Client: The target is an HU family DNA-binding protein from Treponema, with this sequence: MNKKIVRADLAEDLYNSYSDKFGREEAARIIDHIILKMKSEVADGNTIELRGFGTLYAKKRNGRKNARNPKTGETKNIPPHYVAAFKAGRELKNALLVLDAMNS

The starting binder is: SPEEEKQRKLRKADRVLAHLIREEVAVTREFRAKVRAGTASDDDRRQFESSKAFLAFLRRKLKAWMRRVAAQ

Predicted complex (target, then binder):
């Protein structure tokens, strides 16, 4: 039904589009480099804006006092912390409207 | 009836796609005007290419959807 696309699939697509420019291993290294750069920038608190696609950033959560574990009933304080976040851009949001319309 | 509901959903998908295509045509036209006038930045040129690619994507989706409707 739904296909899972992994890093290797992105690298293969890049290679197929530019096979006259570089080989399969180079395409894989390019994909790895971009992912590593994005991770390091977000880890430094920076924002990655990819217009049309979306924005990847670190979002600070306020935390929670007396958070209850629904399984055990125990309460703990969750301190403020960062989570990775993504905000879709216009084109991606519109593509998802198409997905909604075609599946509803 | 299930058949009437199916046809209603198919017509809704057509309308959504047509609307999004019209919007994206307008966006592409704006960027094309900047490129033709010589006032486009490098970022504007990238946005023009991106908008054209996305418009092509929407048109492919509409064509695929229309074929599904015709095949029933």
């Amino acid at each position: 039904m739904n296909k899972k696309i992994v890093r290797a699939d992105l690298a293969e697509d890049l290679y197929n589009s530019y096979s006259d420019k570089f080989g399969r291993e180079e395409a894989a290294r390019i994909i790895d480099h971009i992912i590593l750069k994005m991770k390091s920038e977000v880890a430094d608190g920076n924002t990655i804006e990819l217009r049309g696609f979306g924005t990847l950033y670190a979002k600070k959560r306020n935390g929670r006092k007396n958070a209850r574990n629904p399984k055990t009933g125990e309460t703990k304080n969750i301190p403020p912390h960062y989570v990775a976040a993504f905000k879709a851009g216009r084109e991606l949001k519109n593509a998802l409207l198409v997905l909604d319309a075609m599946n509803s | 009836s299930p058949e009437e509901e199916k046809q209603r959903k198919l017509r809704k998908a057509d309308r959504v796609l047509a609307h999004l295509i019209r919007e994206e045509v307008a966006v592409t036209r704006e960027f094309r005007a900047k490129v033709r006038a010589g006032t486009a930045s490098d970022d504007d040129r990238r946005q023009f290419e991106s908008s054209k690619a996305f418009l092509a994507f929407l048109r492919r989706k509409l064509k695929a959807w229309m074929r599904r409707v015709a095949a029933q």

Consultant: Every structure and outcome here comes from a prediction model, and none is a binding measurement.

Client: What happens with E49R and F57Y together, both in the binder's second helix?

Consultant: E49 has no lasting contact with the target, while F57 rests against target A95. The pair is predicted to be damaging, so the starting design remains the reference for comparison. The variant cannot be placed reliably on the target, and this result alone does not separate the two substitutions.

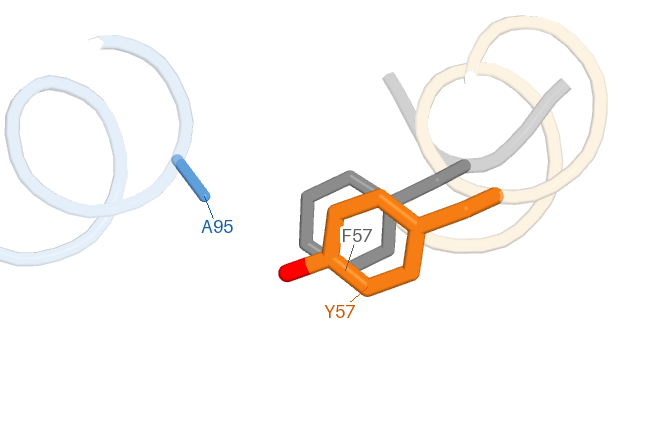
F57Y is shown beside target A95, with the old side chain in gray, the new one in orange and the target residue in blue. These views use one predicted model apiece and draw its polar contacts as dashes; some don't hold up in repeat predictions, and the text doesn't count them.

Client: And F57Y alone?

Consultant: This changes only the ring that meets target A95. It too is predicted to be damaging, again with no dependable bound arrangement, so E49R is not needed for the loss. Tyrosine's added hydroxyl may fit poorly against a small nonpolar side chain in this pose.

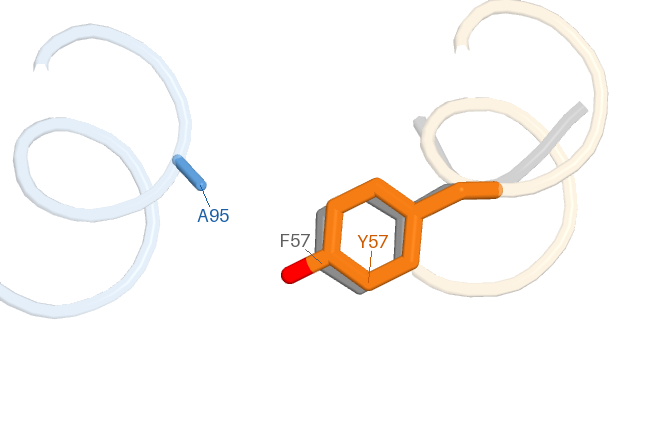
The binder's F57Y substitution is shown near target A95.

Client: What about S51A, in the same helix?

Consultant: Binder S51 only grazes target E91. Alanine is predicted to be tolerated, and the reference stays as it is. A51 grazes E91 too, which suggests the serine hydroxyl contributes little here.

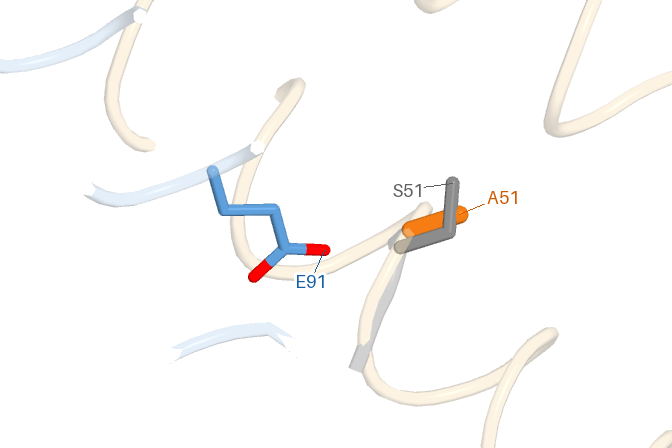
Binder position 51 is shown with S51A, next to target E91.

Client: How does F48Y fare?

Consultant: F48, also in the second helix, makes no consistent target contact. The change is predicted to be tolerated without a gain, so it is not kept. Y48 stays clear of the target as well, probably leaving its hydroxyl nothing there to help or disturb.

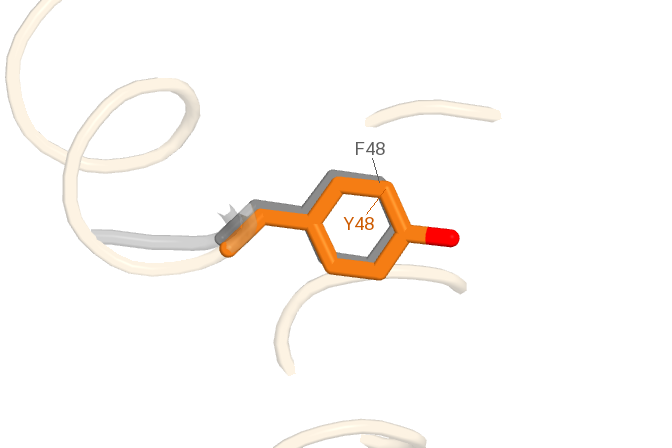
F48Y is shown with no target residue near enough to draw.

Client: What does E24D do in the first helix?

Consultant: E24 forms a salt bridge with target R90, but also lies near the like charge of target E91. Shortening it is predicted to be strongly advantageous, and this variant becomes the reference.

D24 has no persistent target contact, and the binder shifts. Its K12 now meets target A101, V16 moves from target A101 to V98, and H19 hydrogen bonds to target N94. Binder K9 and A13 lose their packing against target S104 and A101, respectively. Relief of repulsion from E91, or a better seating of the helix, may outweigh the lost salt bridge.

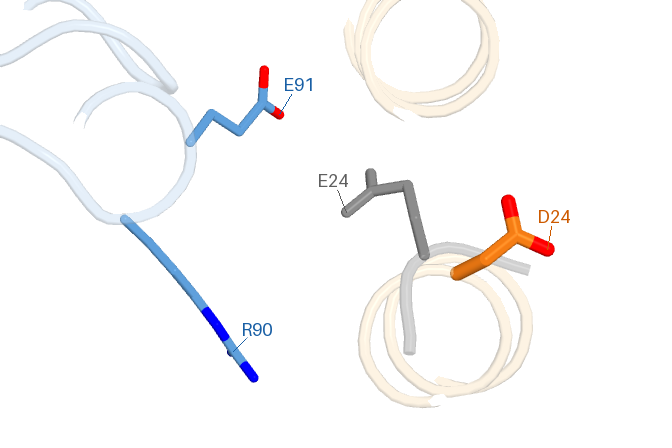
E24D is shown with target R90 and E91.

Client: From there, what about R8M with E30A?

Consultant: Both are in the first helix, where R8 brushes target S104 and E30 makes a salt bridge with target R90. Together they are predicted to be severely damaging, and no reliable complex emerges. Alanine cannot pair with R90, a plausible cause, but R8M may also contribute.

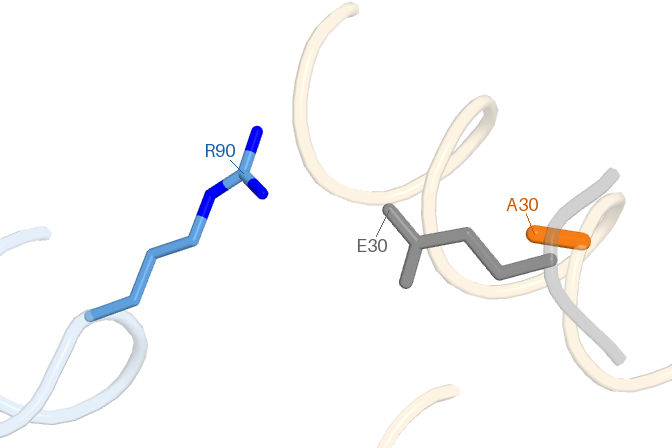
E30A is shown near target R90, with the variant laid onto the reference pose.

Client: And A13P with D24E?

Consultant: Binder A13 lightly touches target A101, and D24 has no regular partner. The prediction is that this pair is very damaging, with the binder's placement left uncertain. Proline tends to disrupt a helix, and D24E undoes the earlier gain, so either or both could be responsible.

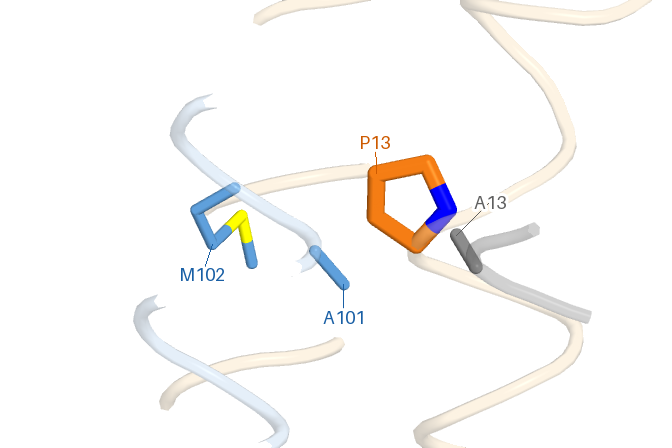
A13P is shown with target A101 and M102.

Client: What happens with L58E?

Consultant: L58, in the second helix, nestles against target N94, A95 and V98. Glutamate is predicted to be highly damaging. No credible pose remains, probably because burying a charge on this largely nonpolar patch costs water contacts and sacrifices leucine's packing.

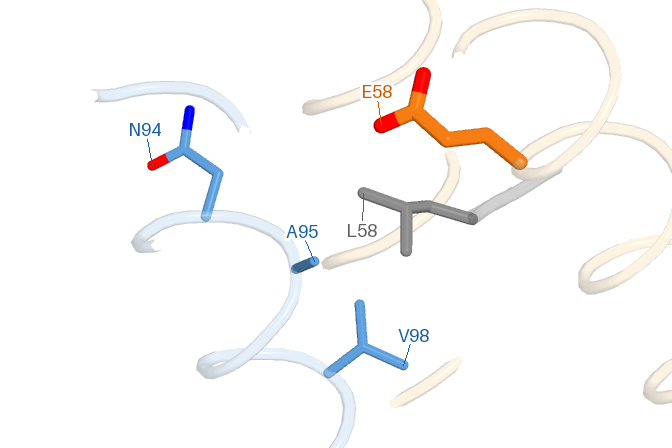
L58E is shown against target N94, A95 and V98.

Client: What about R8H?

Consultant: Binder R8 makes only a glancing contact with target S104. Histidine is predicted to be strongly damaging. H8 has no stable target contact, and the distant salt bridge from binder E30 to target R90 disappears. The local contacts do not explain so large an effect, but it cautions against blaming E30A alone for the earlier loss.

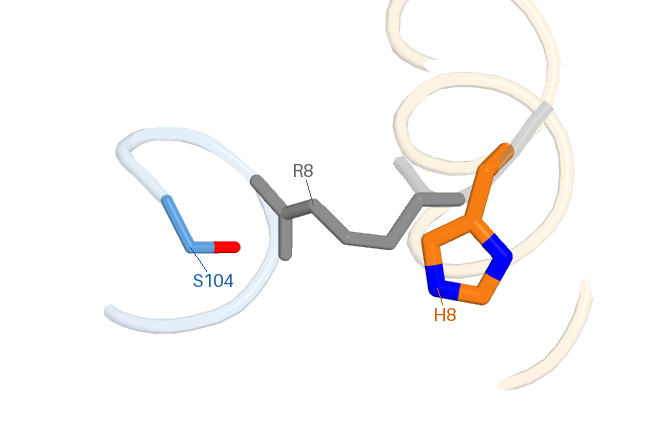
R8H is shown beside target S104.

Client: How do V16Y and H19N do together?

Consultant: In the first helix, V16 sits against target L97 and V98, while H19 hydrogen bonds to target N94 and leans on L97. This combination is predicted to be very damaging.

Y16 touches L97 and A101, N19 loses hold of the target, and binder L58 loses contact with target V98. The bulky tyrosine may push the helices apart, and asparagine may be too short to replace histidine, though their shares are unresolved.

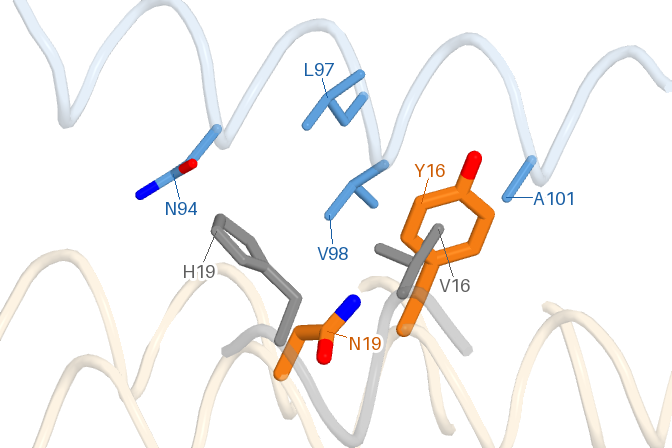
V16Y and H19N are shown with target N94, L97, V98 and A101.

Client: What about D24E with R46F?

Consultant: Neither D24 nor R46, in the second helix, keeps a contact with the target. The variant is predicted to be heavily damaging.

F46 remains out of contact, while E24 regains both its salt bridge to target R90 and its closeness to target E91. The binder slides back toward its starting pose, with V16 leaving target L97 and V98 for A101. This mirrors E24D and points to position 24, although R46F is not tested alone.

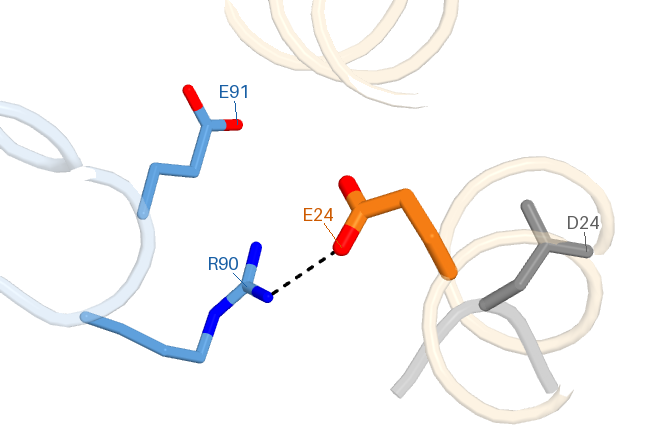
D24E is shown with target R90 and E91.

Client: And S51A combined with F57Y?

Consultant: In the current reference, binder S51 hydrogen bonds to target E91, and F57 no longer has a consistent target contact. The pair is predicted to be advantageous, and it joins E24D in the new reference.

A51 just brushes E91, Y57 stays off the target, and binder Q47 gains a hydrogen bond to target R51. The shifted pose may accommodate a tyrosine that the starting pose could not, and alanine may stabilize the helix. Neither is tested alone in this background, so the credit belongs to the pair.

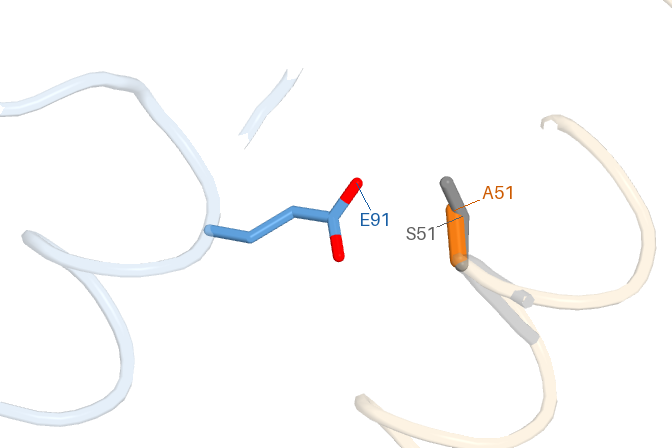
The binder's S51A substitution is shown near target E91.

Client: What does L62M do?

Consultant: L62, in the second helix, contacts target V98. Methionine is predicted to be tolerated, leaving the reference unchanged. M62 reaches both V98 and A101, and binder K61 also picks up V98. Another flexible nonpolar side chain seems to suit this spot, though the added contacts bring no clear benefit.

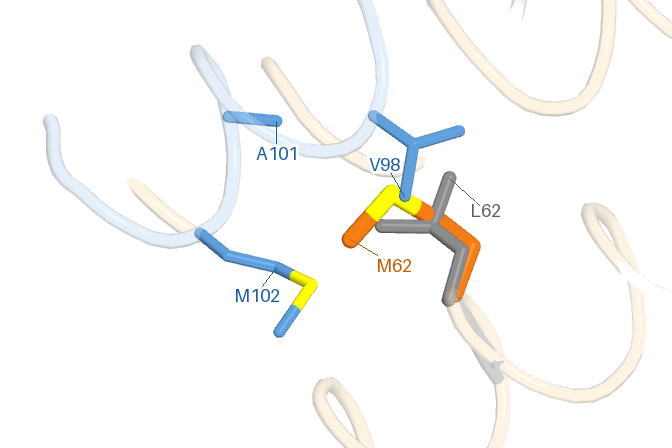
L62M is shown with target V98, A101 and M102.

Client: What about E30Y?

Consultant: Binder E30 pairs with the positive charge of target R90. Replacing it is predicted to be severely damaging, with no trustworthy pose. Both variants that remove this acid fare badly, and this one changes nothing else, which supports a role for the salt bridge. Tyrosine's bulk could add to the cost.

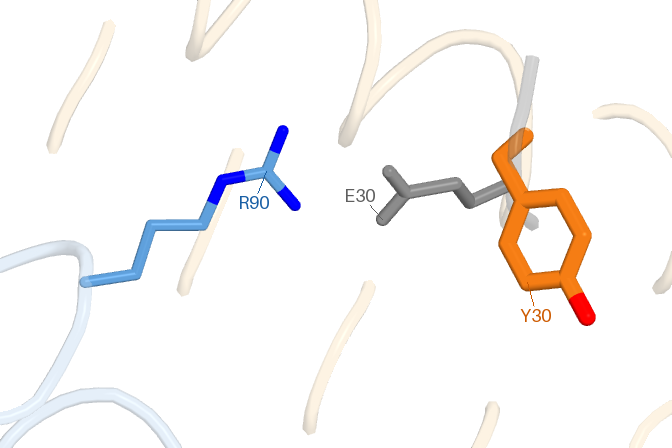
E30Y is shown near target R90, with the variant overlaid on the reference pose.

Client: And R59I?

Consultant: R59 lies in the second helix without a lasting target partner. Isoleucine is predicted to be tolerated and is not carried forward. It makes no regular contact either, so the chemistry here appears to matter little to the interface.

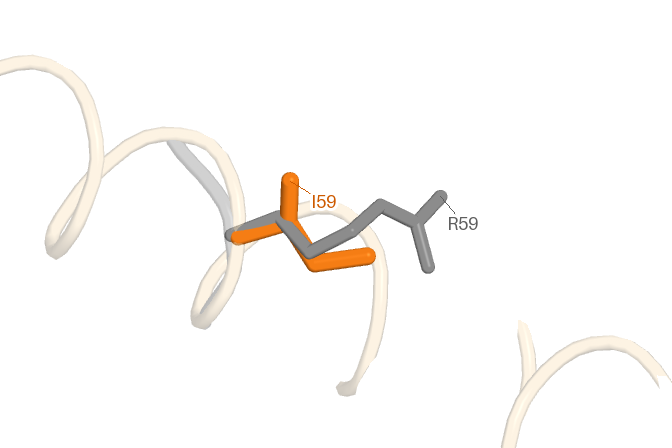
R59I is shown with no target residue within drawing range.

Client: How does F54H with L58Y turn out?

Consultant: Binder F54 lies against target E91 and A95, and L58, a helical turn away, covers target N94, A95 and V98. Changing both is predicted to be highly damaging, and the binder finds no convincing position. Histidine is more polar than phenylalanine and tyrosine is bulkier than leucine, so either could spoil the close nonpolar fit.

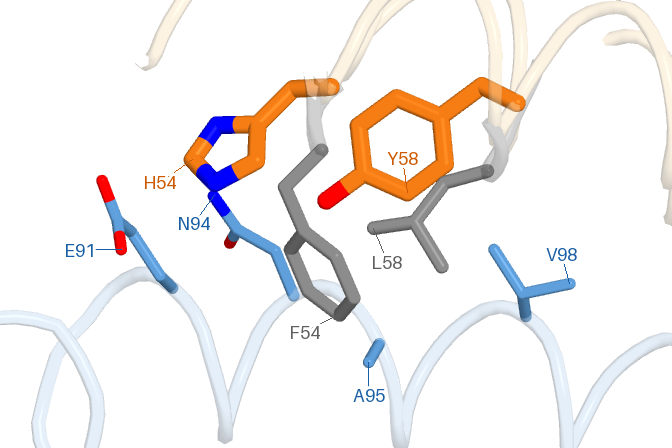
F54H and L58Y are shown with target E91, N94, A95 and V98.

Client: What about Q47Y with K61V?

Consultant: In the second helix, Q47 lies along target R51 and hydrogen bonds to it, while K61 touches target M102. These substitutions are predicted to be tolerated, with no change of reference.

Y47 contacts target R51, G52 and E91, and its hydrogen bond goes to E91. V61 still meets M102, suggesting that lysine's carbon chain supplies that contact. Both sites may be flexible in what they accept, though opposing effects could cancel.

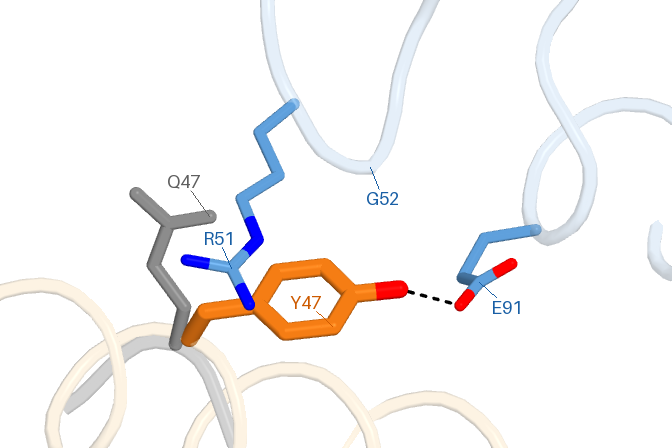
Q47Y is shown with target R51, G52 and E91.

Client: Which design comes out best overall?

Consultant: The one carrying E24D, S51A and F57Y, which is predicted to be far better than the start and has a confidently modelled interface: SPEEEKQRKLRKADRVLAHLIREDVAVTREFRAKVRAGTASDDDRRQFESAKAFLAYLRRKLKAWMRRVAAQ

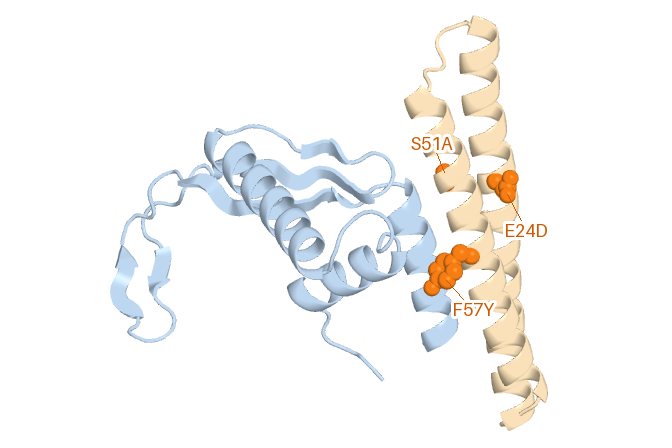
The final complex is shown with the target in pale blue, the binder in pale orange and the side chains that differ from the start as orange spheres.

Client: So what does this target want from a binder?

Consultant: The predictions favor nonpolar side chains along the target helix bearing A95, L97, V98, A101 and M102. Binder V16, F54, L58, L62 and W65 supply them, though W65 is never varied. A compact residue at 16, phenylalanine at 54 and leucine at 58 look safest, while 62 accepts methionine.

Polar contacts flank this patch. Binder E30 and E23 pair with target R90, H19 and E23 hydrogen bond to target N94, and D43, D44 and Q47 engage target R51. Of these, the acid at 30 has the most direct support. The predictions also favor keeping binder R8, for unclear reasons, and a short aspartate at 24, with A51 and Y57 together in that background.

They disfavor a charge at 58, loss of the acid at 30, and glutamate at 24, which reaches toward target E91. Proline in the first helix and bulkier or more polar residues in the central patch are also suspect, though that evidence comes from paired substitutions.